# Reading a nanobody interface on PTS sugar transporter subunit IIA

The starting design is a 113-residue nanobody that sits against bacterial PTS sugar transporter subunit IIA, using all three CDR loops and part of its framework. All structures and binding outcomes here come from computation, and none has been measured.

Target: CEQGNEEVAFDEDDGIEEILSPIEGLQIELSEVEDEVFASGTIGNGMAIIPSKGEVVSPVNGTITTIFPTKHAIGITSDKGVEILIHVGLNTTMLDGKYYTTHMNAGDKVKKGDRIVSFDKDKIEGEGYSIVTPIILTNTNDL

Starting design: QVQLQESGGGLVQPGGSLRLSCAASGTISRFNEMGWYRQAPGKERELVASILNGVLPEYAESVEGRFTISRDNVKNTLYLQMNSLKPEDTAMYYCRDLNTDSWGQGTQVTVSS

This is the structural model for those sequences.
Amino acid sequence: CEQGNEEVAFDEDDGIEEILSPIEGLQIELSEVEDEVFASGTIGNGMAIIPSKGEVVSPVNGTITTIFPTKHAIGITSDKGVEILIHVGLNTTMLDGKYYTTHMNAGDKVKKGDRIVSFDKDKIEGEGYSIVTPIILTNTNDL
Amino acid sequence: QVQLQESGGGLVQPGGSLRLSCAASGTISRFNEMGWYRQAPGKERELVASILNGVLPEYAESVEGRFTISRDNVKNTLYLQMNSLKPEDTAMYYCRDLNTDSWGQGTQVTVSS
Repeated sequence: CEQGNEEVAFDEDDGIEEILSPIEGLQIELSEVEDEVFASGTIGNGMAIIPSKGEVVSPVNGTITTIFPTKHAIGITSDKGVEILIHVGLNTTMLDGKYYTTHMNAGDKVKKGDRIVSFDKDKIEGEGYSIVTPIILTNTNDL
Repeated sequence: QVQLQESGGGLVQPGGSLRLSCAASGTISRFNEMGWYRQAPGKERELVASILNGVLPEYAESVEGRFTISRDNVKNTLYLQMNSLKPEDTAMYYCRDLNTDSWGQGTQVTVSS
């Protein structure tokens, strides 16, 4: 019904963007992450996910701005200019790309749900690393 | 393209300290991660420390508690403070900008009596 649509169902707002969770799993507060820098919000505000599946998808329609050669961290800028950091695991830079597989490249356009990176959560955990994944909005909390 | 210049290596006795510097020229992105790698003779190059946005350090287990990575955002300079040095820390140390995948030329650290 077209009259019901105006009051309820959707709201297009400048600068506000609905974000799909990029990883299946349990959402937790950033303050619960066992890394003081993430937990304090120093890098930015956001949340974290304890993954149930080793797949990162795009949370937005936008452009991949960065995939580090270590493959554990992905930067995406939405079409509306929201900058998002997805950091798969804690201290996982030290894996130097081991157990991660990229499916896209920096500069690629993405839509919500496009697969970007896969990771072997069991092997990462088996080497003693946490797979808790902070998801940070890096340009909304510049203090 | 970022260009990286390491300095601060040298010969030091076991238990000593050195501070490595890596001067970066060019534009540093908002998502910036830099790291220190080392390569000892006959061994593969290994990541020993990294820092995200100048605020989130990570360390290899072999150096945790002895090495401190930091970055001076004004000078665009990455540092590695190395304390309690051991002979097994002897290696060529390289700075890497992970965003551009750029490497410095390396600086030699030799820990020997």

Residues are numbered sequentially along each chain, not by an antibody scheme. The binder's Glu33, Leu52 and Asn99 gather around target Phe68, while its Val55 and Leu56 cover a largely hydrophobic patch formed by target Val37, Phe38, Thr42 and Ile43. Binder Leu47 and Glu58 meet the helical turn at target Thr93 and Met94, and binder Tyr37 hydrogen-bonds to target Asp96.

Each mutant is built on, and compared with, the working design, meaning the best one so far.

## 1. Leu52 and Leu56

What happens with alanine in place of Leu52 and glycine in place of Leu56? The first leucine rests on target Phe68, the second on target Val37, Phe38 and Ile43.

Prediction: The mutant binds far more weakly, with no reliable placement on the target. Stripping two hydrophobic side chains from CDR2 probably leaves too little to bury. The starting design stays.

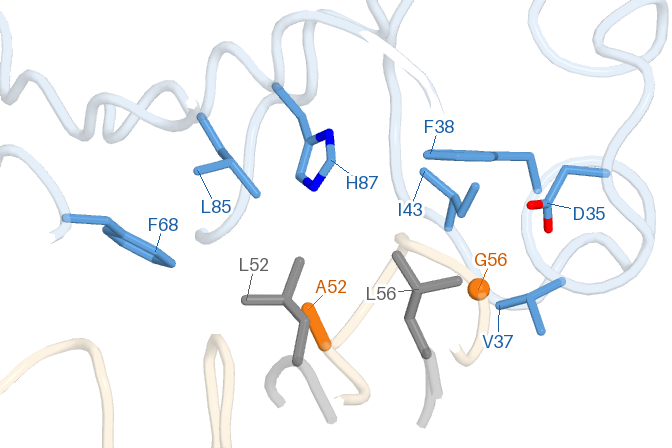
Ala52 and Gly56 with target Val37, Phe38, Ile43 and Phe68, showing old side chains in gray, new ones in orange and target residues in blue. Each close-up shows one of several predicted models, with close polar atoms joined by dashes; a bond that most other predictions lack is treated as absent in the text.

## 2. Arg30 and Leu56

Arg30 forms salt bridges with target Glu83 and Asp142, and Leu56 covers the Val37 patch. How does the binder fare with lysine in place of Arg30 and alanine in place of Leu56?

Prediction: Affinity is essentially unchanged, and neither mutation is kept. Lys30 only grazes target Asp142, and Ala56 target Val37. Binder Leu52 now reaches target Phe38, which may compensate. Neither original side chain appears indispensable.

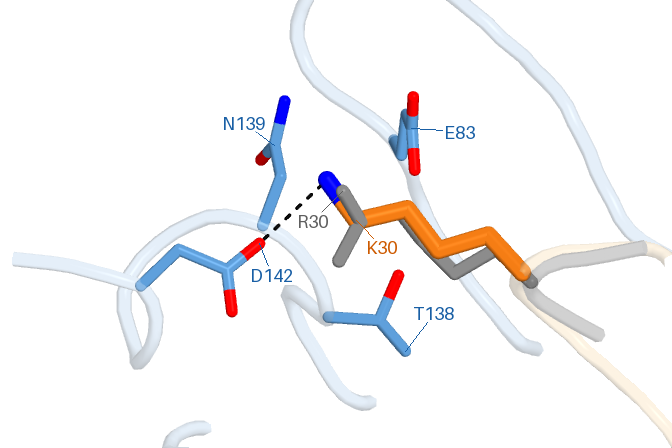
Lys30 with target Glu83, Asn139 and Asp142.

## 3. Glu33 and Asn99

Both residues touch target Phe68, and Glu33 also hydrogen-bonds to target Thr93. What follows from asparagine in place of Glu33 and glycine in place of Asn99?

Prediction: The modelled interaction gets weaker, and the binding position becomes uncertain. Shortening both side chains plausibly uncovers the target's aromatic ring. The mutant is set aside.

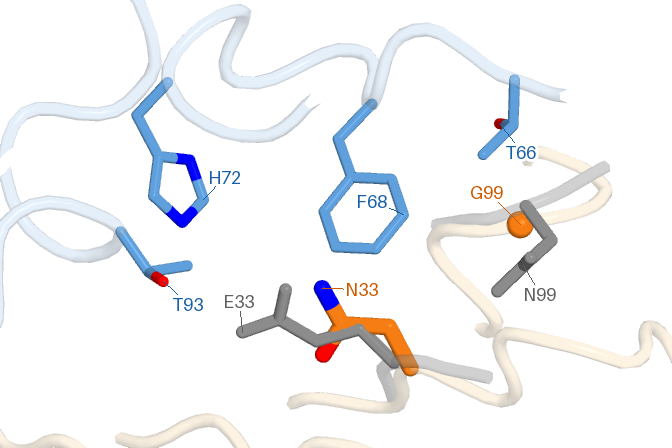
Asn33 and Gly99 with target Phe68 and Thr93.

## 4. Leu56 and Arg96

Leu56 lies on the Val37 patch, and Arg96 against target Pro69. What is the effect of valine in place of Leu56 and lysine in place of Arg96?

Prediction: The pair is expected to reduce affinity and is dropped. No dependable complex emerges. Since mutant 2 tolerates alanine at 56, suspicion leans toward the lost arginine, though neither mutation is tested alone.

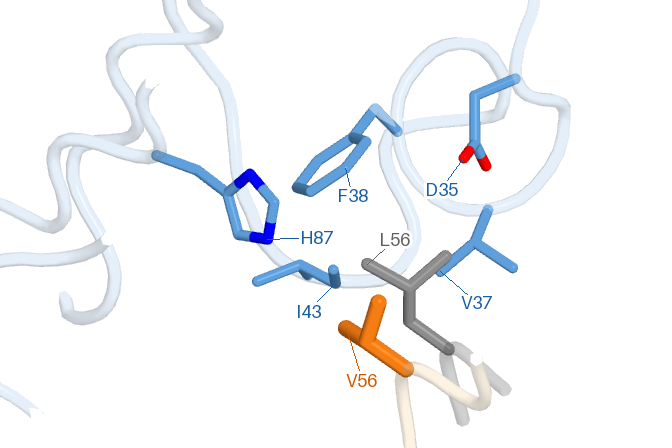
Val56 with target Val37, Phe38 and Ile43.

## 5. Glu33 and Leu52

Glu33 and Leu52 both contact target Phe68, with Glu33 also bonding to target Thr93. How does the interface respond to leucine in place of Glu33 and phenylalanine in place of Leu52?

Prediction: This mutant binds more tightly and becomes the working design. Leu33 gives up the hydrogen bond but lies against target Phe68 and Thr93. Phe52 spans target Ile43, Phe68 and Leu85, while binder Phe31 loses its hold on Leu85. Removing a charge and adding a ring likely suit this nonpolar surface, although their shares cannot be separated.

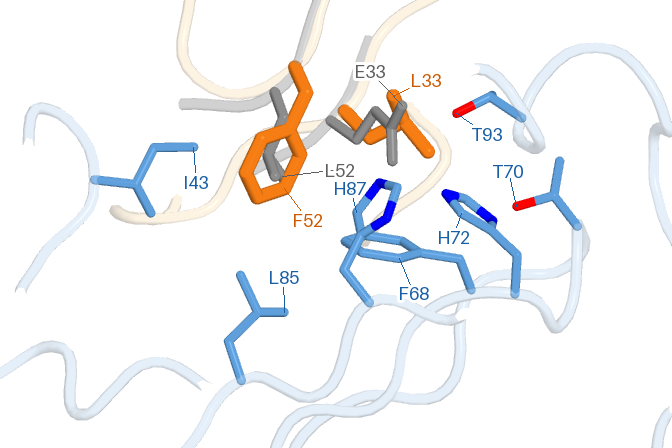
Leu33 and Phe52 with target Ile43, Phe68, Leu85 and Thr93.

## 6. Asn53 and Pro57

Neither of these CDR2 residues touches the target consistently. What comes of leucine in place of Asn53 and lysine in place of Pro57?

Prediction: The modelled interaction gets stronger, and both mutations join the working design. Leu53 takes over target Ile43 from binder Phe52, while Lys57 makes no lasting contact. Wider hydrophobic coverage is a reasonable explanation, but replacing the proline could also matter through loop shape.

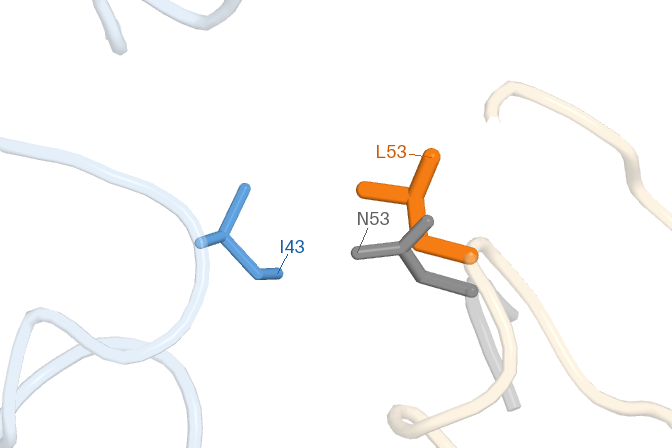
Leu53 with target Ile43.

## 7. Ser50 and Tyr59

Ser50 brushes target Thr93 and Met94, and Tyr59 brushes target Asn91 and Met94. What changes with aspartate in place of Ser50 and asparagine in place of Tyr59?

Prediction: The mutations greatly impair binding and are discarded. Asp50 presses on target Thr93 and Asn59 skims Met94, but binder Tyr37 loses target Asp96, and binder Val55 loses target Thr42. Burying a carboxylate may be costly here.

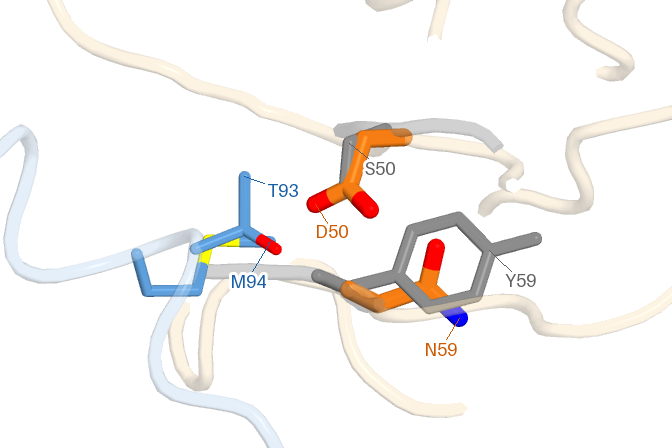
Asp50 and Asn59 with target Thr93 and Met94.

## 8. Glu58 and Tyr59

Glu58 lies against target Asn91, Thr93 and Met94, hydrogen-bonding to both the backbone and side chain of Thr93. Tyr59 makes only light contact nearby. What about histidine in place of Glu58 and phenylalanine in place of Tyr59?

Prediction: Binding is much weaker, so the working design stands. His58 merely grazes target Asn91 and Met94, and Phe59 has no stable contact. The missing hydrogen bonds are the likely cost, since a carboxylate can accept several at once.

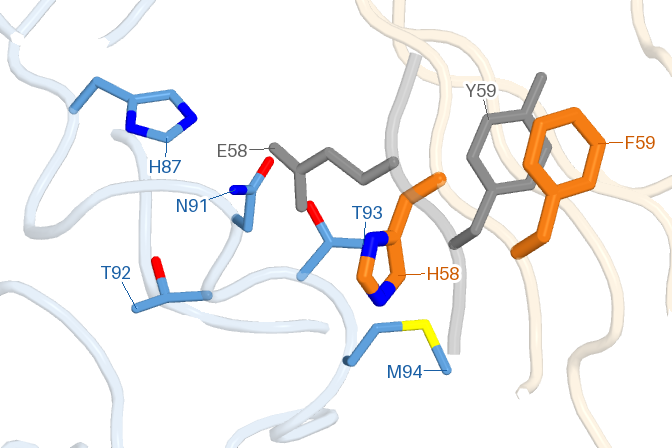
His58 and Phe59 with target Asn91, Thr93 and Met94.

## 9. Arg30 and Phe52

In the working design, Arg30 just reaches target Asn139, and Phe52 rests on target Phe68 and Leu85. Where do histidine in place of Arg30 and asparagine in place of Phe52 lead?

Prediction: They sharply reduce affinity and leave the docking unresolved, so neither is kept. A small polar amide is probably a poor substitute for a ring against two hydrophobic residues.

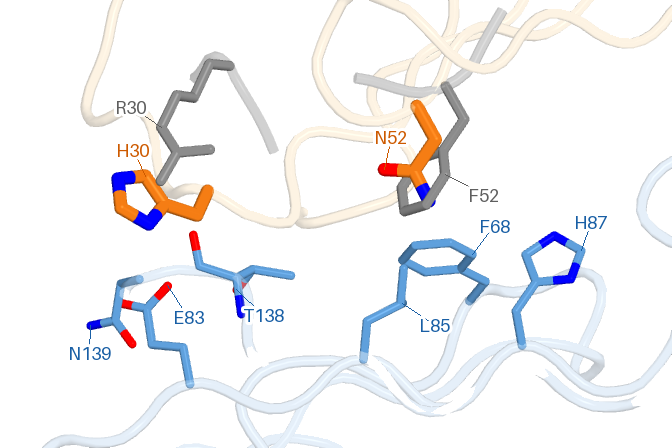
His30 and Asn52 with target Phe68, Leu85 and Asn139.

## 10. Leu33 and Arg96

Leu33 contacts target Phe68 and Thr93. Binder Arg96 lies on target Pro69 and now forms a salt bridge with target Asp96. What results from phenylalanine in place of Leu33 and leucine in place of Arg96?

Prediction: The interaction gets far weaker, and the mutant is rejected. Phe33 keeps the same partners, but Leu96 falls out of contact and binder Asn99 leaves target Phe68. A new hydrogen bond from binder Glu58 to the backbone of target Asn91 does not compensate. Losing the salt bridge may be responsible, as may crowding at 33.

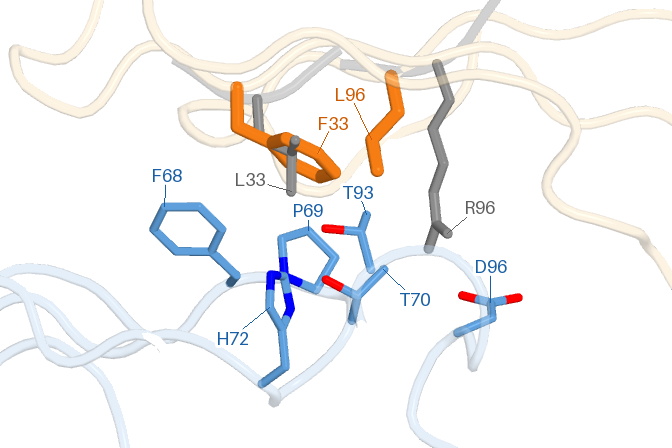
Phe33 and Leu96 with target Phe68, Pro69, Thr93 and Asp96.

## 11. Ser50 and Leu98

Ser50 sits lightly by target Thr93 and Met94, while Leu98 rests on target Pro69. What do leucine in place of Ser50 and isoleucine in place of Leu98 do?

Prediction: They impair binding and are not retained. The binder shifts, with Leu50 on target Phe68 and Pro69 and Ile98 grazing target Ile67. Despite new contacts elsewhere, binder Leu33 loses target Thr93 and binder Tyr37 loses target Asp96. Extra bulk at 50 may force the move.

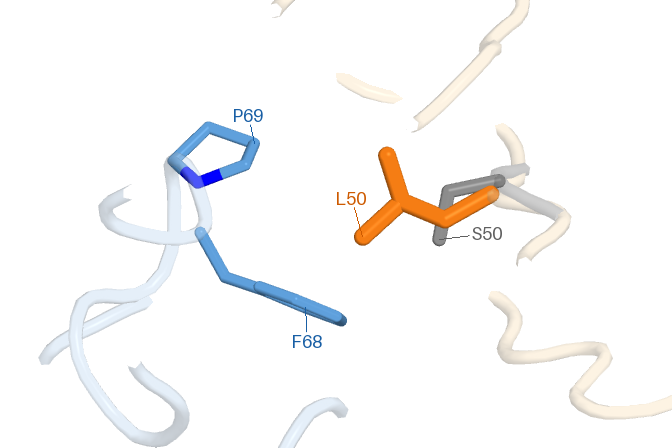
Leu50 with target Phe68 and Pro69, the old binder laid onto the new pose.

## 12. Leu33 and Arg96

Leu33 touches target Phe68 and Thr93, and binder Arg96 touches target Pro69 and Asp96. What if there is phenylalanine in place of Leu33 and aspartate in place of Arg96?

Prediction: The mutant binds far more weakly, finds no clear position and is dropped. The new aspartate would presumably repel target Asp96. Phe33 is shared with mutant 10, however, so it remains a suspect too.

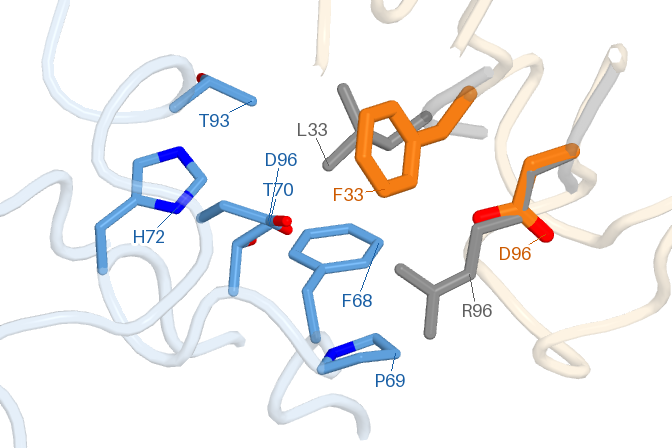
Phe33 and Asp96 with target Phe68, Pro69, Thr93 and Asp96, the mutant laid onto the earlier design's pose.

## 13. Glu58 and Tyr59

Glu58 hydrogen-bonds to target Thr93, and Tyr59 skims target Asn91 and Met94. What is the outcome with asparagine in place of Glu58 and leucine in place of Tyr59?

Prediction: Affinity is greatly reduced, and the complex is too uncertain to show contacts. Shorter and uncharged, asparagine may be unable to reproduce the glutamate's bonds. The working design is unchanged.

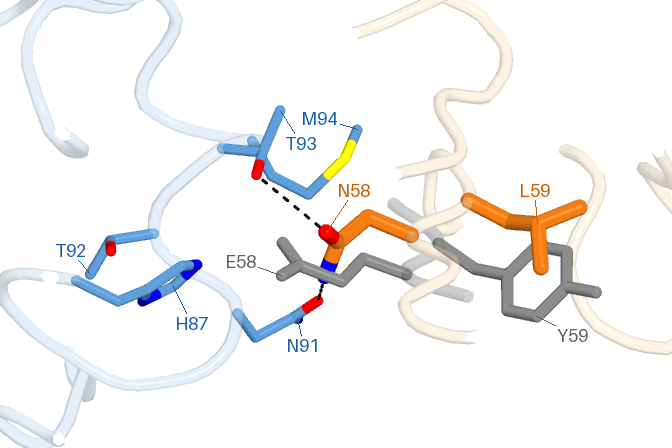
Asn58 and Leu59 with target Asn91, Thr93 and Met94.

## 14. Val55 and Leu98

Val55 contacts target Thr42, and Leu98 contacts target Pro69. How do arginine in place of Val55 and arginine in place of Leu98 affect the fit?

Prediction: They severely impair binding, no trustworthy arrangement appears, and both are discarded. The target is acidic overall, but these spots are uncharged and may not accommodate long, positive side chains.

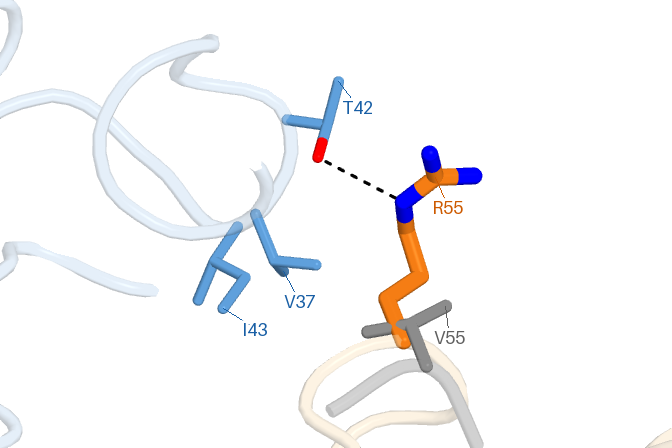
Arg55 with target Val37, Thr42 and Ile43.

## 15. Leu33 and Glu58

Both residues touch target Thr93, with Leu33 also on target Phe68 and Glu58 on target Asn91 and Met94. What happens given valine in place of Leu33 and valine in place of Glu58?

Prediction: The interaction becomes much weaker, and the mutant is set aside. The binder docks differently, with Val58 against target Ile19, Ser21 and Met47, and Val33 lacking any regular partner. Valine's side chain cannot hydrogen-bond, which likely removes an anchor for the original orientation.

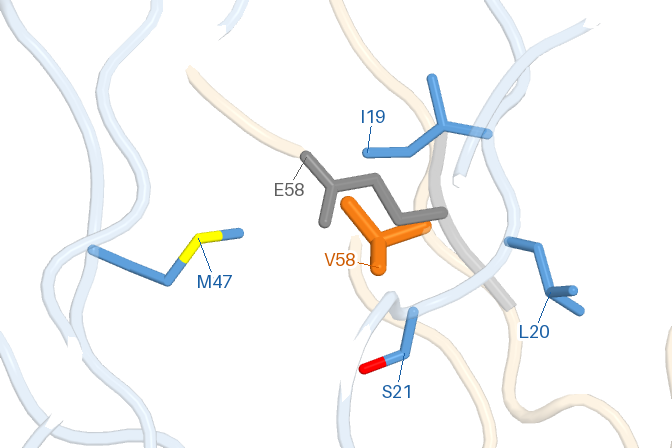
Val58 with target Ile19, Ser21 and Met47, the old binder laid onto the new pose.

## 16. Arg30 and Phe31

Arg30 grazes target Asn139, and Phe31 lightly touches target Thr66, Glu83, Leu85 and Thr138. What follows with proline in place of Arg30 and asparagine in place of Phe31?

Prediction: The mutant binds much more weakly and is not kept. Pro30 is out of contact, and Asn31 only brushes target Leu143. In CDR3, Arg96 loses target Pro69 and Asn99 loses target Phe68. The light CDR1 contacts hardly explain so large a drop, so loop shape may be involved.

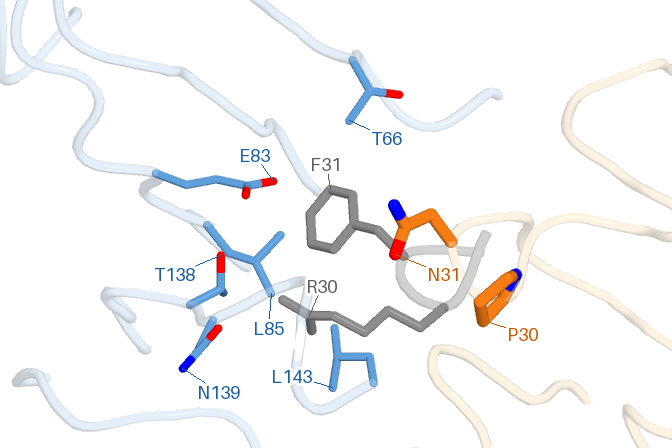
Pro30 and Asn31 with target Leu85, Thr138, Asn139 and Leu143.

## 17. Ser50 and Asp101

Ser50 lies just within reach of target Thr93 and Met94, and Asp101 rests on target Pro69. What is the effect of tyrosine in place of Ser50 and glutamate in place of Asp101?

Prediction: The pair markedly reduces affinity and is rejected. Tyr50 meets target Phe68 and Pro69 and hydrogen-bonds to target Thr70 and Thr93, while Glu101 loses contact. As in mutant 11, the binder shifts, separating its Leu33 from target Thr93 and its Tyr37 from target Asp96. The new contacts apparently cannot repay that displacement.

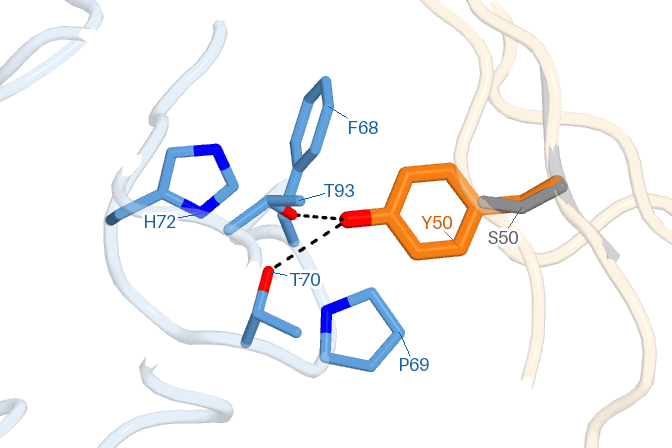
Tyr50 with target Phe68, Pro69, Thr70 and Thr93, the old binder laid onto the new pose.

## What this target wants from a binder

The best design is mutant 6, carrying Leu33, Phe52, Leu53 and Lys57. It is predicted to bind far more tightly than the starting design, with a confidently modelled interface.

Final design: QVQLQESGGGLVQPGGSLRLSCAASGTISRFNLMGWYRQAPGKERELVASIFLGVLKEYAESVEGRFTISRDNVKNTLYLQMNSLKPEDTAMYYCRDLNTDSWGQGTQVTVSS

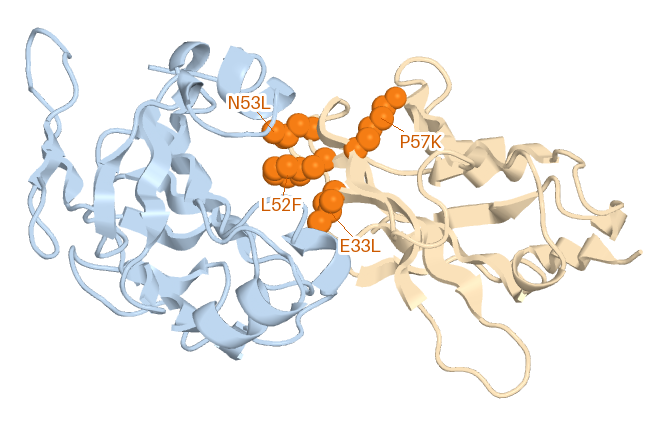
The whole final complex, with the target in pale blue, the binder in pale orange and side chains that differ from the start as orange spheres.

The predictions favor hydrophobic cover for target Phe68, Leu85 and Ile43, supplied by leucine at binder position 33, phenylalanine at 52 and leucine at 53. Binder Val55 and Leu56 extend that cover, though 56 tolerates alanine in one mutant. Binder Leu47 rests on target Thr93 and Met94, and Leu98 on target Pro69.

They also favor keeping the polar anchors: binder Glu58 bonded to target Thr93, and binder Tyr37 and Arg96 paired with target Asp96. Position 50 appears to need a small, neutral residue such as serine.

The changes to avoid, by these predictions, are bulk or charge at 50, a small polar residue at 52, replacing Glu58 or Arg96, arginines at 55 and 98, and remodelling 30 and 31 together. Because every mutant carries two mutations, these preferences for single positions remain inferences.